# Mutating a minibinder against a STAS domain protein

The target was a STAS domain-containing protein from Mycobacteriales.

Target sequence: MSRAEFELQTGPEPTPVEVTVTGEVDASNVVDFDRSVRELPGERPMILHLSSVKYLDSAGFAALDRLFADNQIVIVLSPTSFMYRVAELMCMPIHHDVEAARRALRNGAG

Starting binder sequence: GVREHYERAQALFEKAKDPGADVEEVKREVEIALAAAHRALKANMGDKAIKDALNAIIDSLLRMLLYLSNN

In silico complex, binder last:
């Protein structure tokens, strides 16, 4: 019986920290996913790039909702990715590119 | 309601496995069902049995969308 696997890859920019998520997040690994994101060093919220995620189930979306509500992340998704339309239907707040996310964080922080 | 949307999406999805199916119509119906299930989930956050049933429906619909996007 295999578990879903994900990887977090932190980019070079320190403020905001950008994190690329790859793989899958579902009920089998969602507790690990949530903890791993919260344990990353750096200022919050971080920019999470989800365009390379292959699959999220309802547990994965619930974890993203909690991370967003707790001011841990904002999400970037390319409009050409499979996950973009799914995120819209699940009412996740998303930015279509990293510059939009950076502007939103700069304006919100003042 | 949600069950009706899910059953319609499920029936269309089974036909979409055939060559020549209107994949975009099937995607649309799956998306409608997914949105309905998500709204119902938000309306029922306090009832575990209902949440579990809705999450199972959502997970089934998400797998249909993944299949349709890869094929």
């Amino acid at each position: 019986m295999s578990r879903a696997e994900f990887e977090l890859q932190t980019g070079p920019e320190p403020t905001p920290v950008e994190v690329t998520v790859t793989g899958e997040v579902d009920a089998s690994n969602v507790v690990d996913f949530d903890r791993s994101v919260r344990e990353l060093p750096g200022e919050r919220p971080m920019i999470l790039h989800l365009s390379s995620v292959k699959y999220l189930d309802s547990a994965g979306f619930a974890a993203l909702d909690r991370l967003f509500a707790d001011n841990q992340i904002v999400i970037v998704l390319s409009p050409t990715s499979f996950m973009y339309r799914v995120a819209e239907l699940m009412c996740m707040p998303i930015h279509h590119d990293v510059e939009a996310a950076r502007r939103a964080l700069r304006n919100g922080a003042g | 309601g949600v069950r009706e949307h899910y059953e319609r999406a499920q029936a269309l999805f089974e036909k979409a496995k055939d060559p020549g199916a209107d994949v975009e119509e099937v995607k649309r119906e799956v998306e409608i069902a997914l949105a309905a299930a998500h709204r119902a989930l938000k309306a029922n956050m306090g009832d575990k049995a209902i949440k579990d049933a809705l999450n199972a429906i959502i997970d089934s619909l998400l797998r249909m969308l993944l299949y349709l996007s890869n094929n």

All structures and effects on binding below were computational predictions, not measurements.

1. The first variant combined A35→G and A37→T in binder helix 2. A35 only grazed target L89, and A37 had no consistent contact with the target. The pair was predicted to stabilize the complex, and the variant became the working design. G35 still grazed L89 and T37 stayed off the target, so the contacts did not explain the gain.

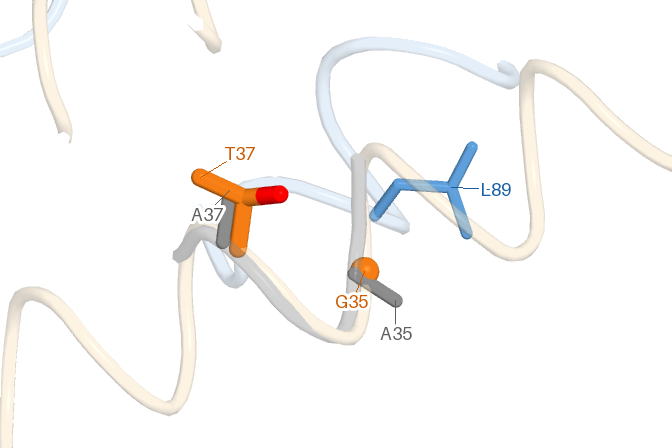
A35→G and A37→T near target L89, with old side chains in gray, new ones in orange and the target residue in blue. Only one of the repeated predictions is pictured each time, with dashes for its possible hydrogen bonds; the text follows the consensus of the predictions, so the two can differ.

2. D59→M and R63→N changed binder helix 3. D59 had hydrogen-bonded to the side chain and backbone of target S58, despite lying near the like-charged target D57, while R63 rested against target Y55. The predicted effect was strongly negative, and the variant was dropped. It could not be placed reliably on the target. Methionine cannot reproduce aspartate's hydrogen bonds, a plausible cost, although the shorter side chain at 63 may have contributed.

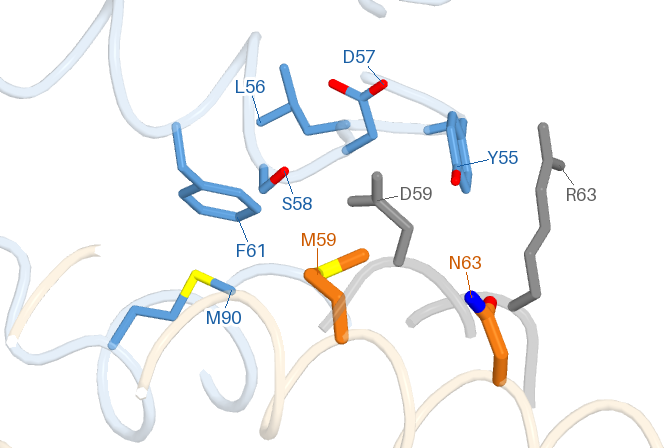
D59→M and R63→N with target Y55, D57, S58 and their neighbors.

3. E25→A and K27→T removed two charges from binder helix 2, at positions with no lasting target contact. This variant was expected to be a stronger binder, and both mutations were carried forward. Neither new residue engaged the target. Alanine favors helices, so an effect on the binder's own fold was possible, but the contacts offered no explanation.

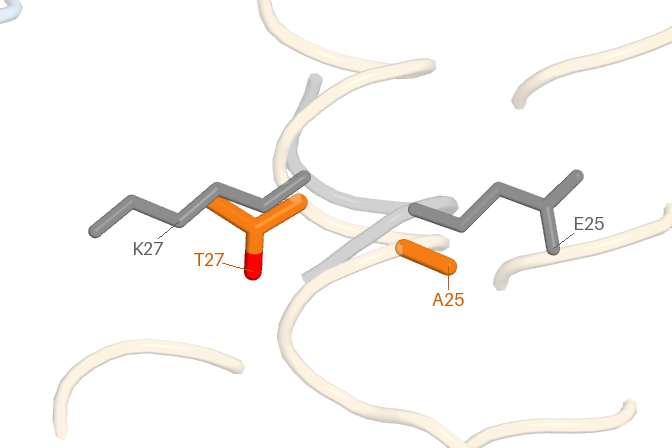
E25→A and K27→T, with no target residue near enough to be drawn.

4. E31→K in binder helix 2 was paired with L62→Y in helix 3. E31 had formed a salt bridge with target R85 and touched L89, while L62 nestled against target Y55, D57 and F61. The mutations were predicted to destabilize the complex severely and were discarded. No dependable binding arrangement emerged. Lysine would put a positive charge beside R85, and tyrosine might crowd the space that leucine filled, so either could have been responsible.

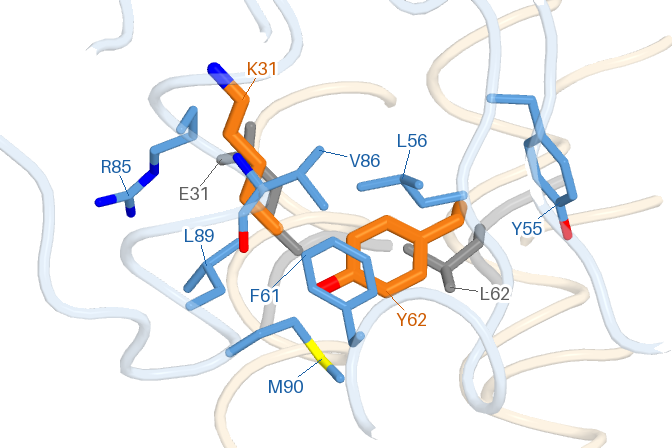
E31→K and L62→Y laid onto the working design's pose, with target residues including Y55, F61, R85 and L89.

5. L34→N was tried alone in binder helix 2, where the leucine lay against target L89 and M90. It was predicted to be highly deleterious, so leucine stayed. The binder's position on the target became uncertain. Asparagine is close to leucine in size, but its amide needs water or other hydrogen-bond partners, which these two nonpolar target side chains probably could not replace.

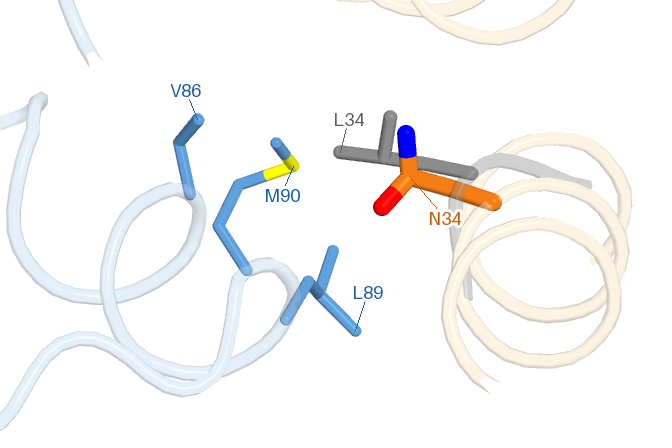
L34→N beside target V86, L89 and M90.

6. R63→M and L65→F altered two residues of binder helix 3 that touched target Y55 and F82, respectively. The variant was expected to be a much weaker binder and was set aside. M63 still met Y55, and F65 reached target V86 as well as F82. The contacts therefore did not account for the loss, and touching more of the target was no guarantee of a better prediction.

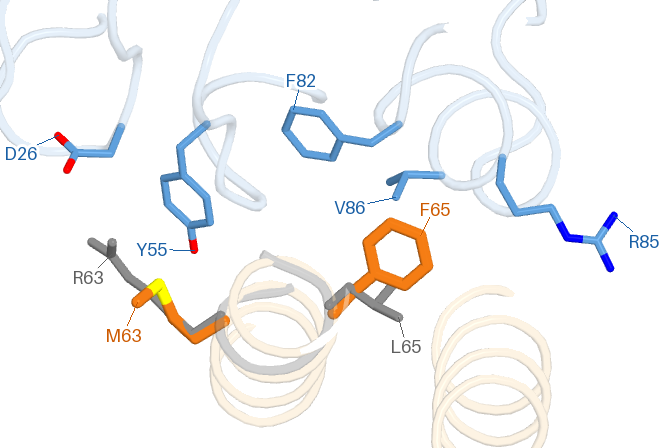
R63→M and L65→F with target D26, Y55, F82, R85 and V86.

7. N55→A and D59→K replaced the two residues of binder helix 3 that met target S58. N55 leaned against it, while D59 hydrogen-bonded to it and, through its own backbone, to target Y55. A large destabilization was predicted, and the working design was kept. The variant had no well-defined bound position. Lysine might have seemed a natural partner for target D57, but any attraction was apparently outweighed, perhaps by disruption around S58.

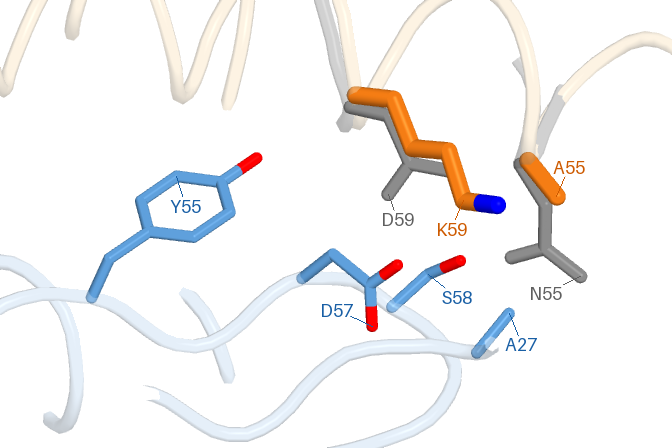
N55→A and D59→K laid onto the working design's pose, with target A27, Y55, D57 and S58.

8. D59→Q and L66→F came together in binder helix 3, where D59 bonded to target S58 and L66 touched target Y55 and F82. The predicted effect was sharply negative, and neither was retained. Q59 hydrogen-bonded to target D57 and S58, and F66 added target K54, L56 and M83 to the leucine's contacts. However, binder N55 lost S58 and binder L62 lost Y55, suggesting that the larger side chains shifted the helix at their neighbors' expense.

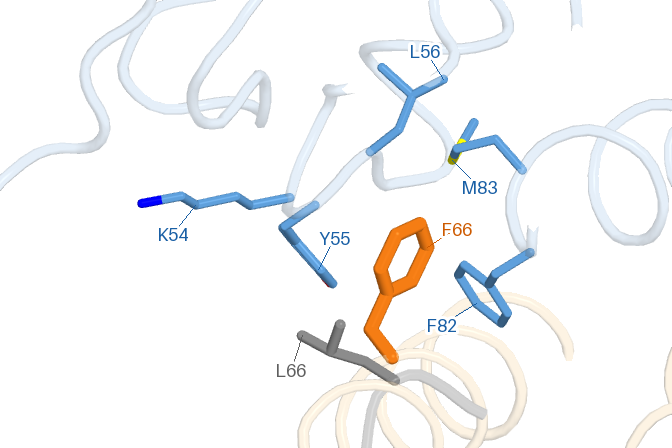
L66→F among target K54, Y55, L56, F82 and M83.

9. A36→D introduced a negative charge into binder helix 2, where the alanine made no regular contact with the target. The mutation was predicted to be beneficial and joined the working design. D36 also stayed out of the interface. The gain belonged to this single mutation, but no contact explained it; an altered charge balance on the binder was one possibility.

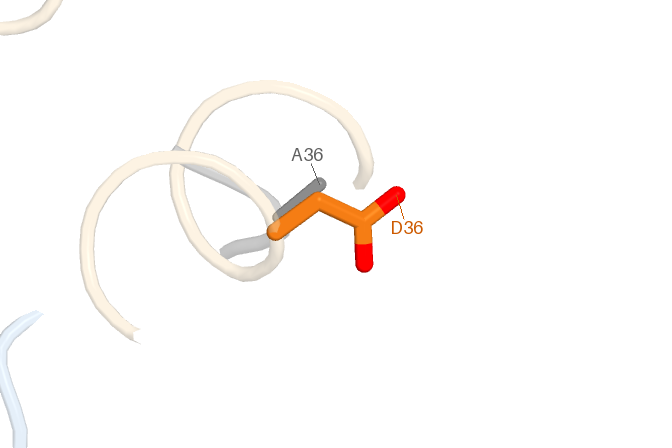
A36→D, with no target residue close enough to appear.

10. D59→A was combined with L66→F in binder helix 3. In the working design, D59 touched target D57 and bonded to S58, while L66 now touched only target Y55. A far weaker binder was expected, and the variant was abandoned. Its placement was too uncertain to assign contacts. Alanine removed the like charge near D57 but also the group that bonded to S58, probably a poor trade, though F66 may have shared the blame.

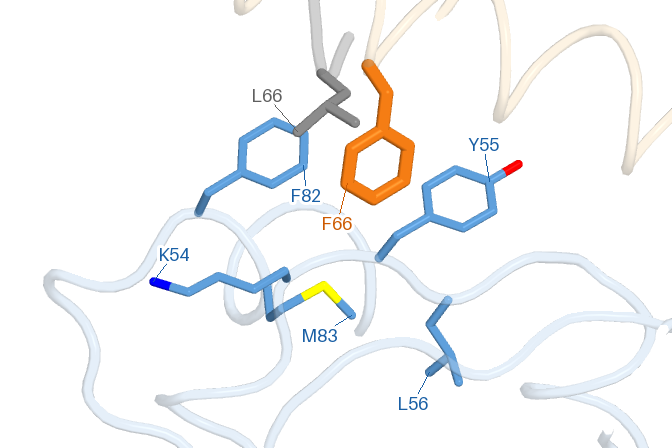
L66→F shown with target K54, Y55, L56, F82 and M83.

11. I58→W and L62→F put aromatic rings into binder helix 3. I58 had contacted target M90, and L62 had contacted target Y55, D57 and F61. The pair was predicted to be strongly deleterious and was rejected. W58 hydrogen-bonded to the backbone of target L56 and touched D57, F61, V86 and M90, while F62 met target Y55, F82, M83 and V86. Meanwhile, binder L34 lost M90, and binder H38 lost both its hydrogen bond to the M90 backbone and its contact with target C91. The added bulk likely pried helix 2 away.

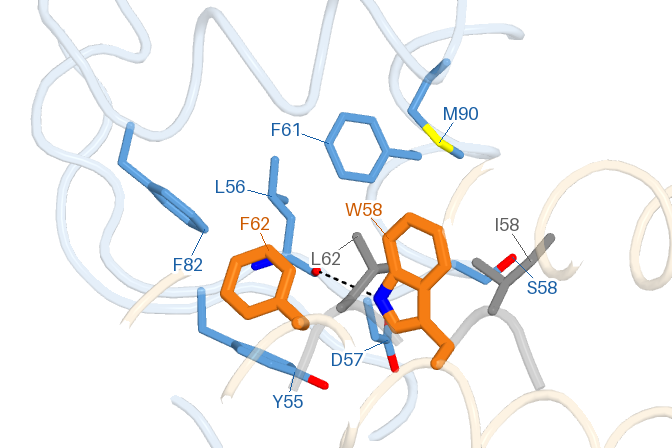
I58→W and L62→F with target residues including Y55, L56, F61, F82 and M90.

12. The binder next received V30→I in helix 2 and R63→N in helix 3. V30 had no persistent target partner, whereas R63 lay along target Y55. The predicted effect was negative, and the working design stood. I30 remained off the target, and N63 kept the Y55 contact while adding a hydrogen bond to it. Short asparagine may have covered the ring less well than arginine, but an effect of I30 within the binder could not be excluded.

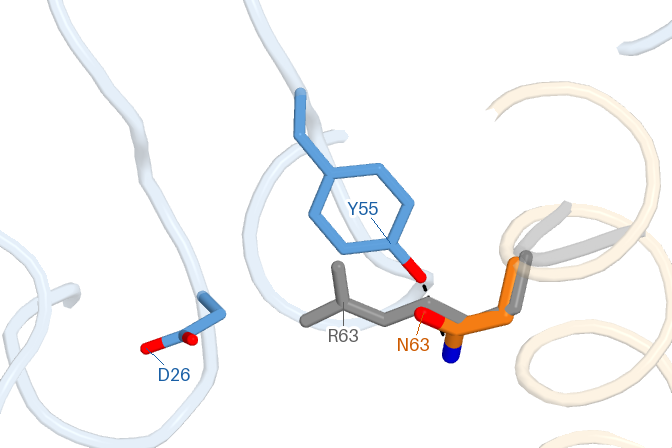
R63→N near target D26 and Y55.

13. D59→Q and R63→N swapped two charged residues of binder helix 3 for neutral amides. The aspartate had bonded to target S58, and the arginine had touched target Y55. The combination was predicted to destabilize the complex greatly and went no further. No trustworthy bound structure was obtained. Glutamine's extra length may have suited the S58 site poorly, although neither mutation was tested alone.

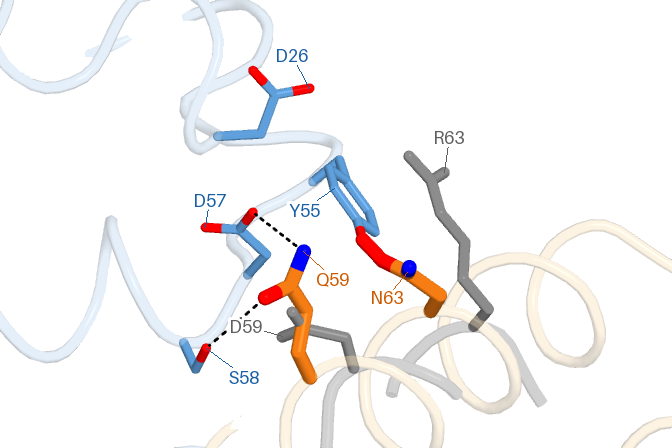
D59→Q and R63→N with target D26, Y55, D57 and S58.

14. N55→W and R63→F made two polar positions of binder helix 3 aromatic. N55 had sat against target S58, and R63 against target Y55. This variant was expected to bind much more weakly and was not kept. Where it would sit on the target was unclear. Tryptophan may have been too large for the space beside S58, with the share due to F63 unknown.

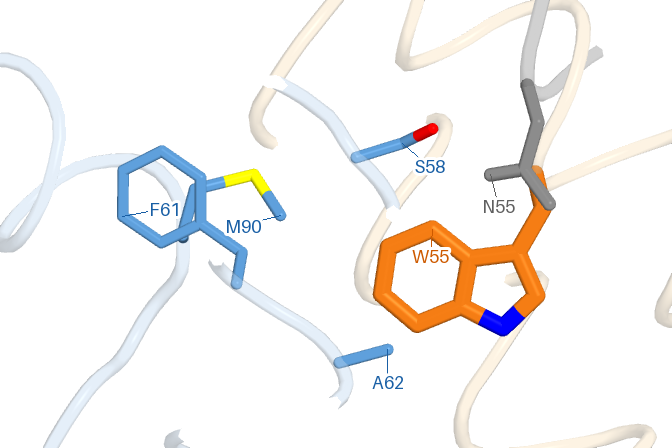
N55→W near target S58, F61, A62 and M90.

15. A25→E restored the original glutamate in binder helix 2, away from the target, and R63→Q changed a helix 3 contact with target Y55. Together they were predicted to be roughly neutral, so the working design kept A25 and R63. E25 found no target partner, while Q63 touched Y55 and hydrogen-bonded to it. A positive charge at 63 thus seemed dispensable, unless the two mutations had offsetting effects.

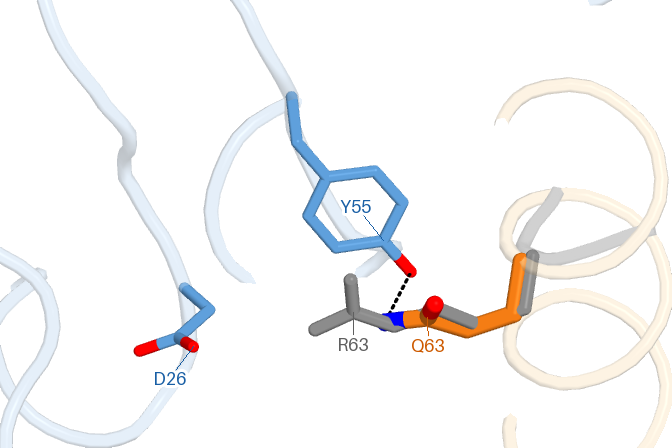
R63→Q beside target D26 and Y55.

16. D59→S and R63→F were paired in binder helix 3, where D59 touched target D57 and bonded to S58, and R63 met target Y55. The predicted effect was markedly negative, and both were dropped. S59 bonded to the S58 backbone and, through its own backbone, to Y55, but lost the S58 side-chain bond and the D57 contact. F63 stayed against Y55, while binder L62 lost it. Serine's short reach or displacement of L62 by the new ring could have explained the result.

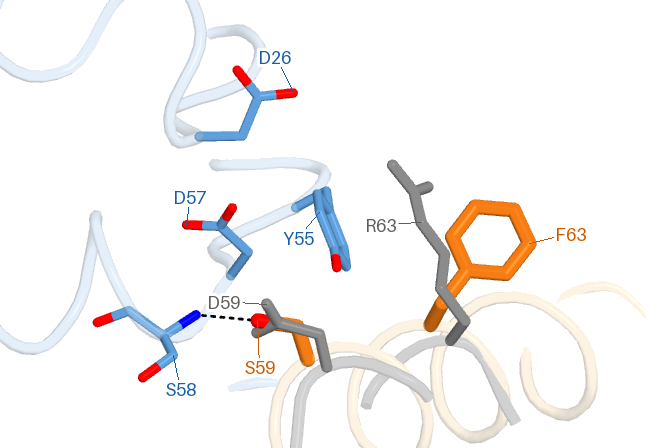
D59→S and R63→F with target D26, Y55, D57 and S58.

17. E31→Y alone replaced the glutamate of binder helix 2 that lay against target R85 and L89 and formed a salt bridge with the arginine. It was predicted to be highly deleterious, and glutamate was retained. Y31 still touched both residues, but the salt bridge was gone and binder L34 lost its contact with L89. This suggested that the site needed a negative charge, had little room for a ring, or both.

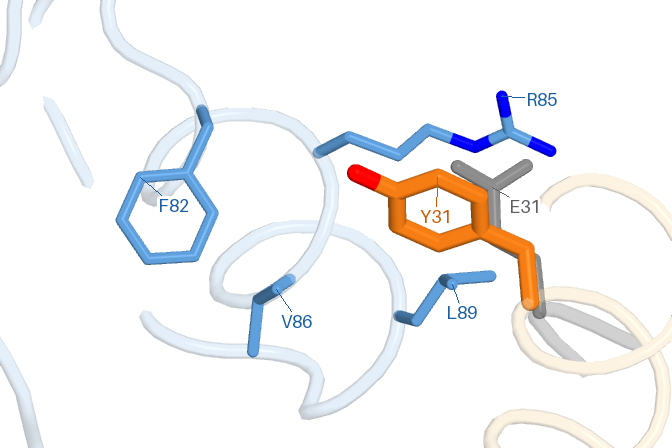
E31→Y with target F82, R85, V86 and L89.

The best design was variant 9, which carried E25→A, K27→T, A35→G, A36→D and A37→T. It was expected to be a far stronger binder than the starting design, and its interface was modeled with confidence.

Final binder sequence: GVREHYERAQALFEKAKDPGADVEAVTREVEIALGDTHRALKANMGDKAIKDALNAIIDSLLRMLLYLSNN

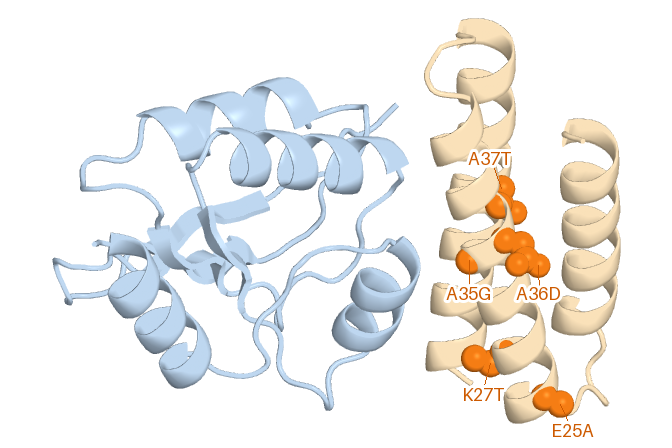
The final complex, with the target in pale blue, the binder in pale orange and the side chains that differ from the start as orange spheres.

The predictions favored keeping the original interface and adjusting helix 2 positions that had little or no target contact, for reasons the contacts left unexplained. On binder helix 2, the clearest preferences, each supported by a single mutation, were acidic E31 opposite target R85 and nonpolar L34 against target L89 and M90. Binder H38, never mutated, supplied a hydrogen bond to the M90 backbone.

On helix 3, the favored designs kept aliphatic side chains: binder I58 on target M90, L62 on target Y55, D57 and F61, L65 on target F82, and L66 on target Y55. Binder S69, also untested, touched F82. Target S58 was met by compact, polar N55 and D59, and every variant that replaced D59 was predicted to bind far more weakly, although each carried a second mutation. Binder position 63 appeared to suit a long polar residue, arginine or glutamine. Overall, the predictions argued against removing the salt bridge, putting a polar residue on the L89 and M90 patch, disturbing the hydrogen bonds to S58, or adding aromatic bulk, which often gained new contacts while existing ones were lost.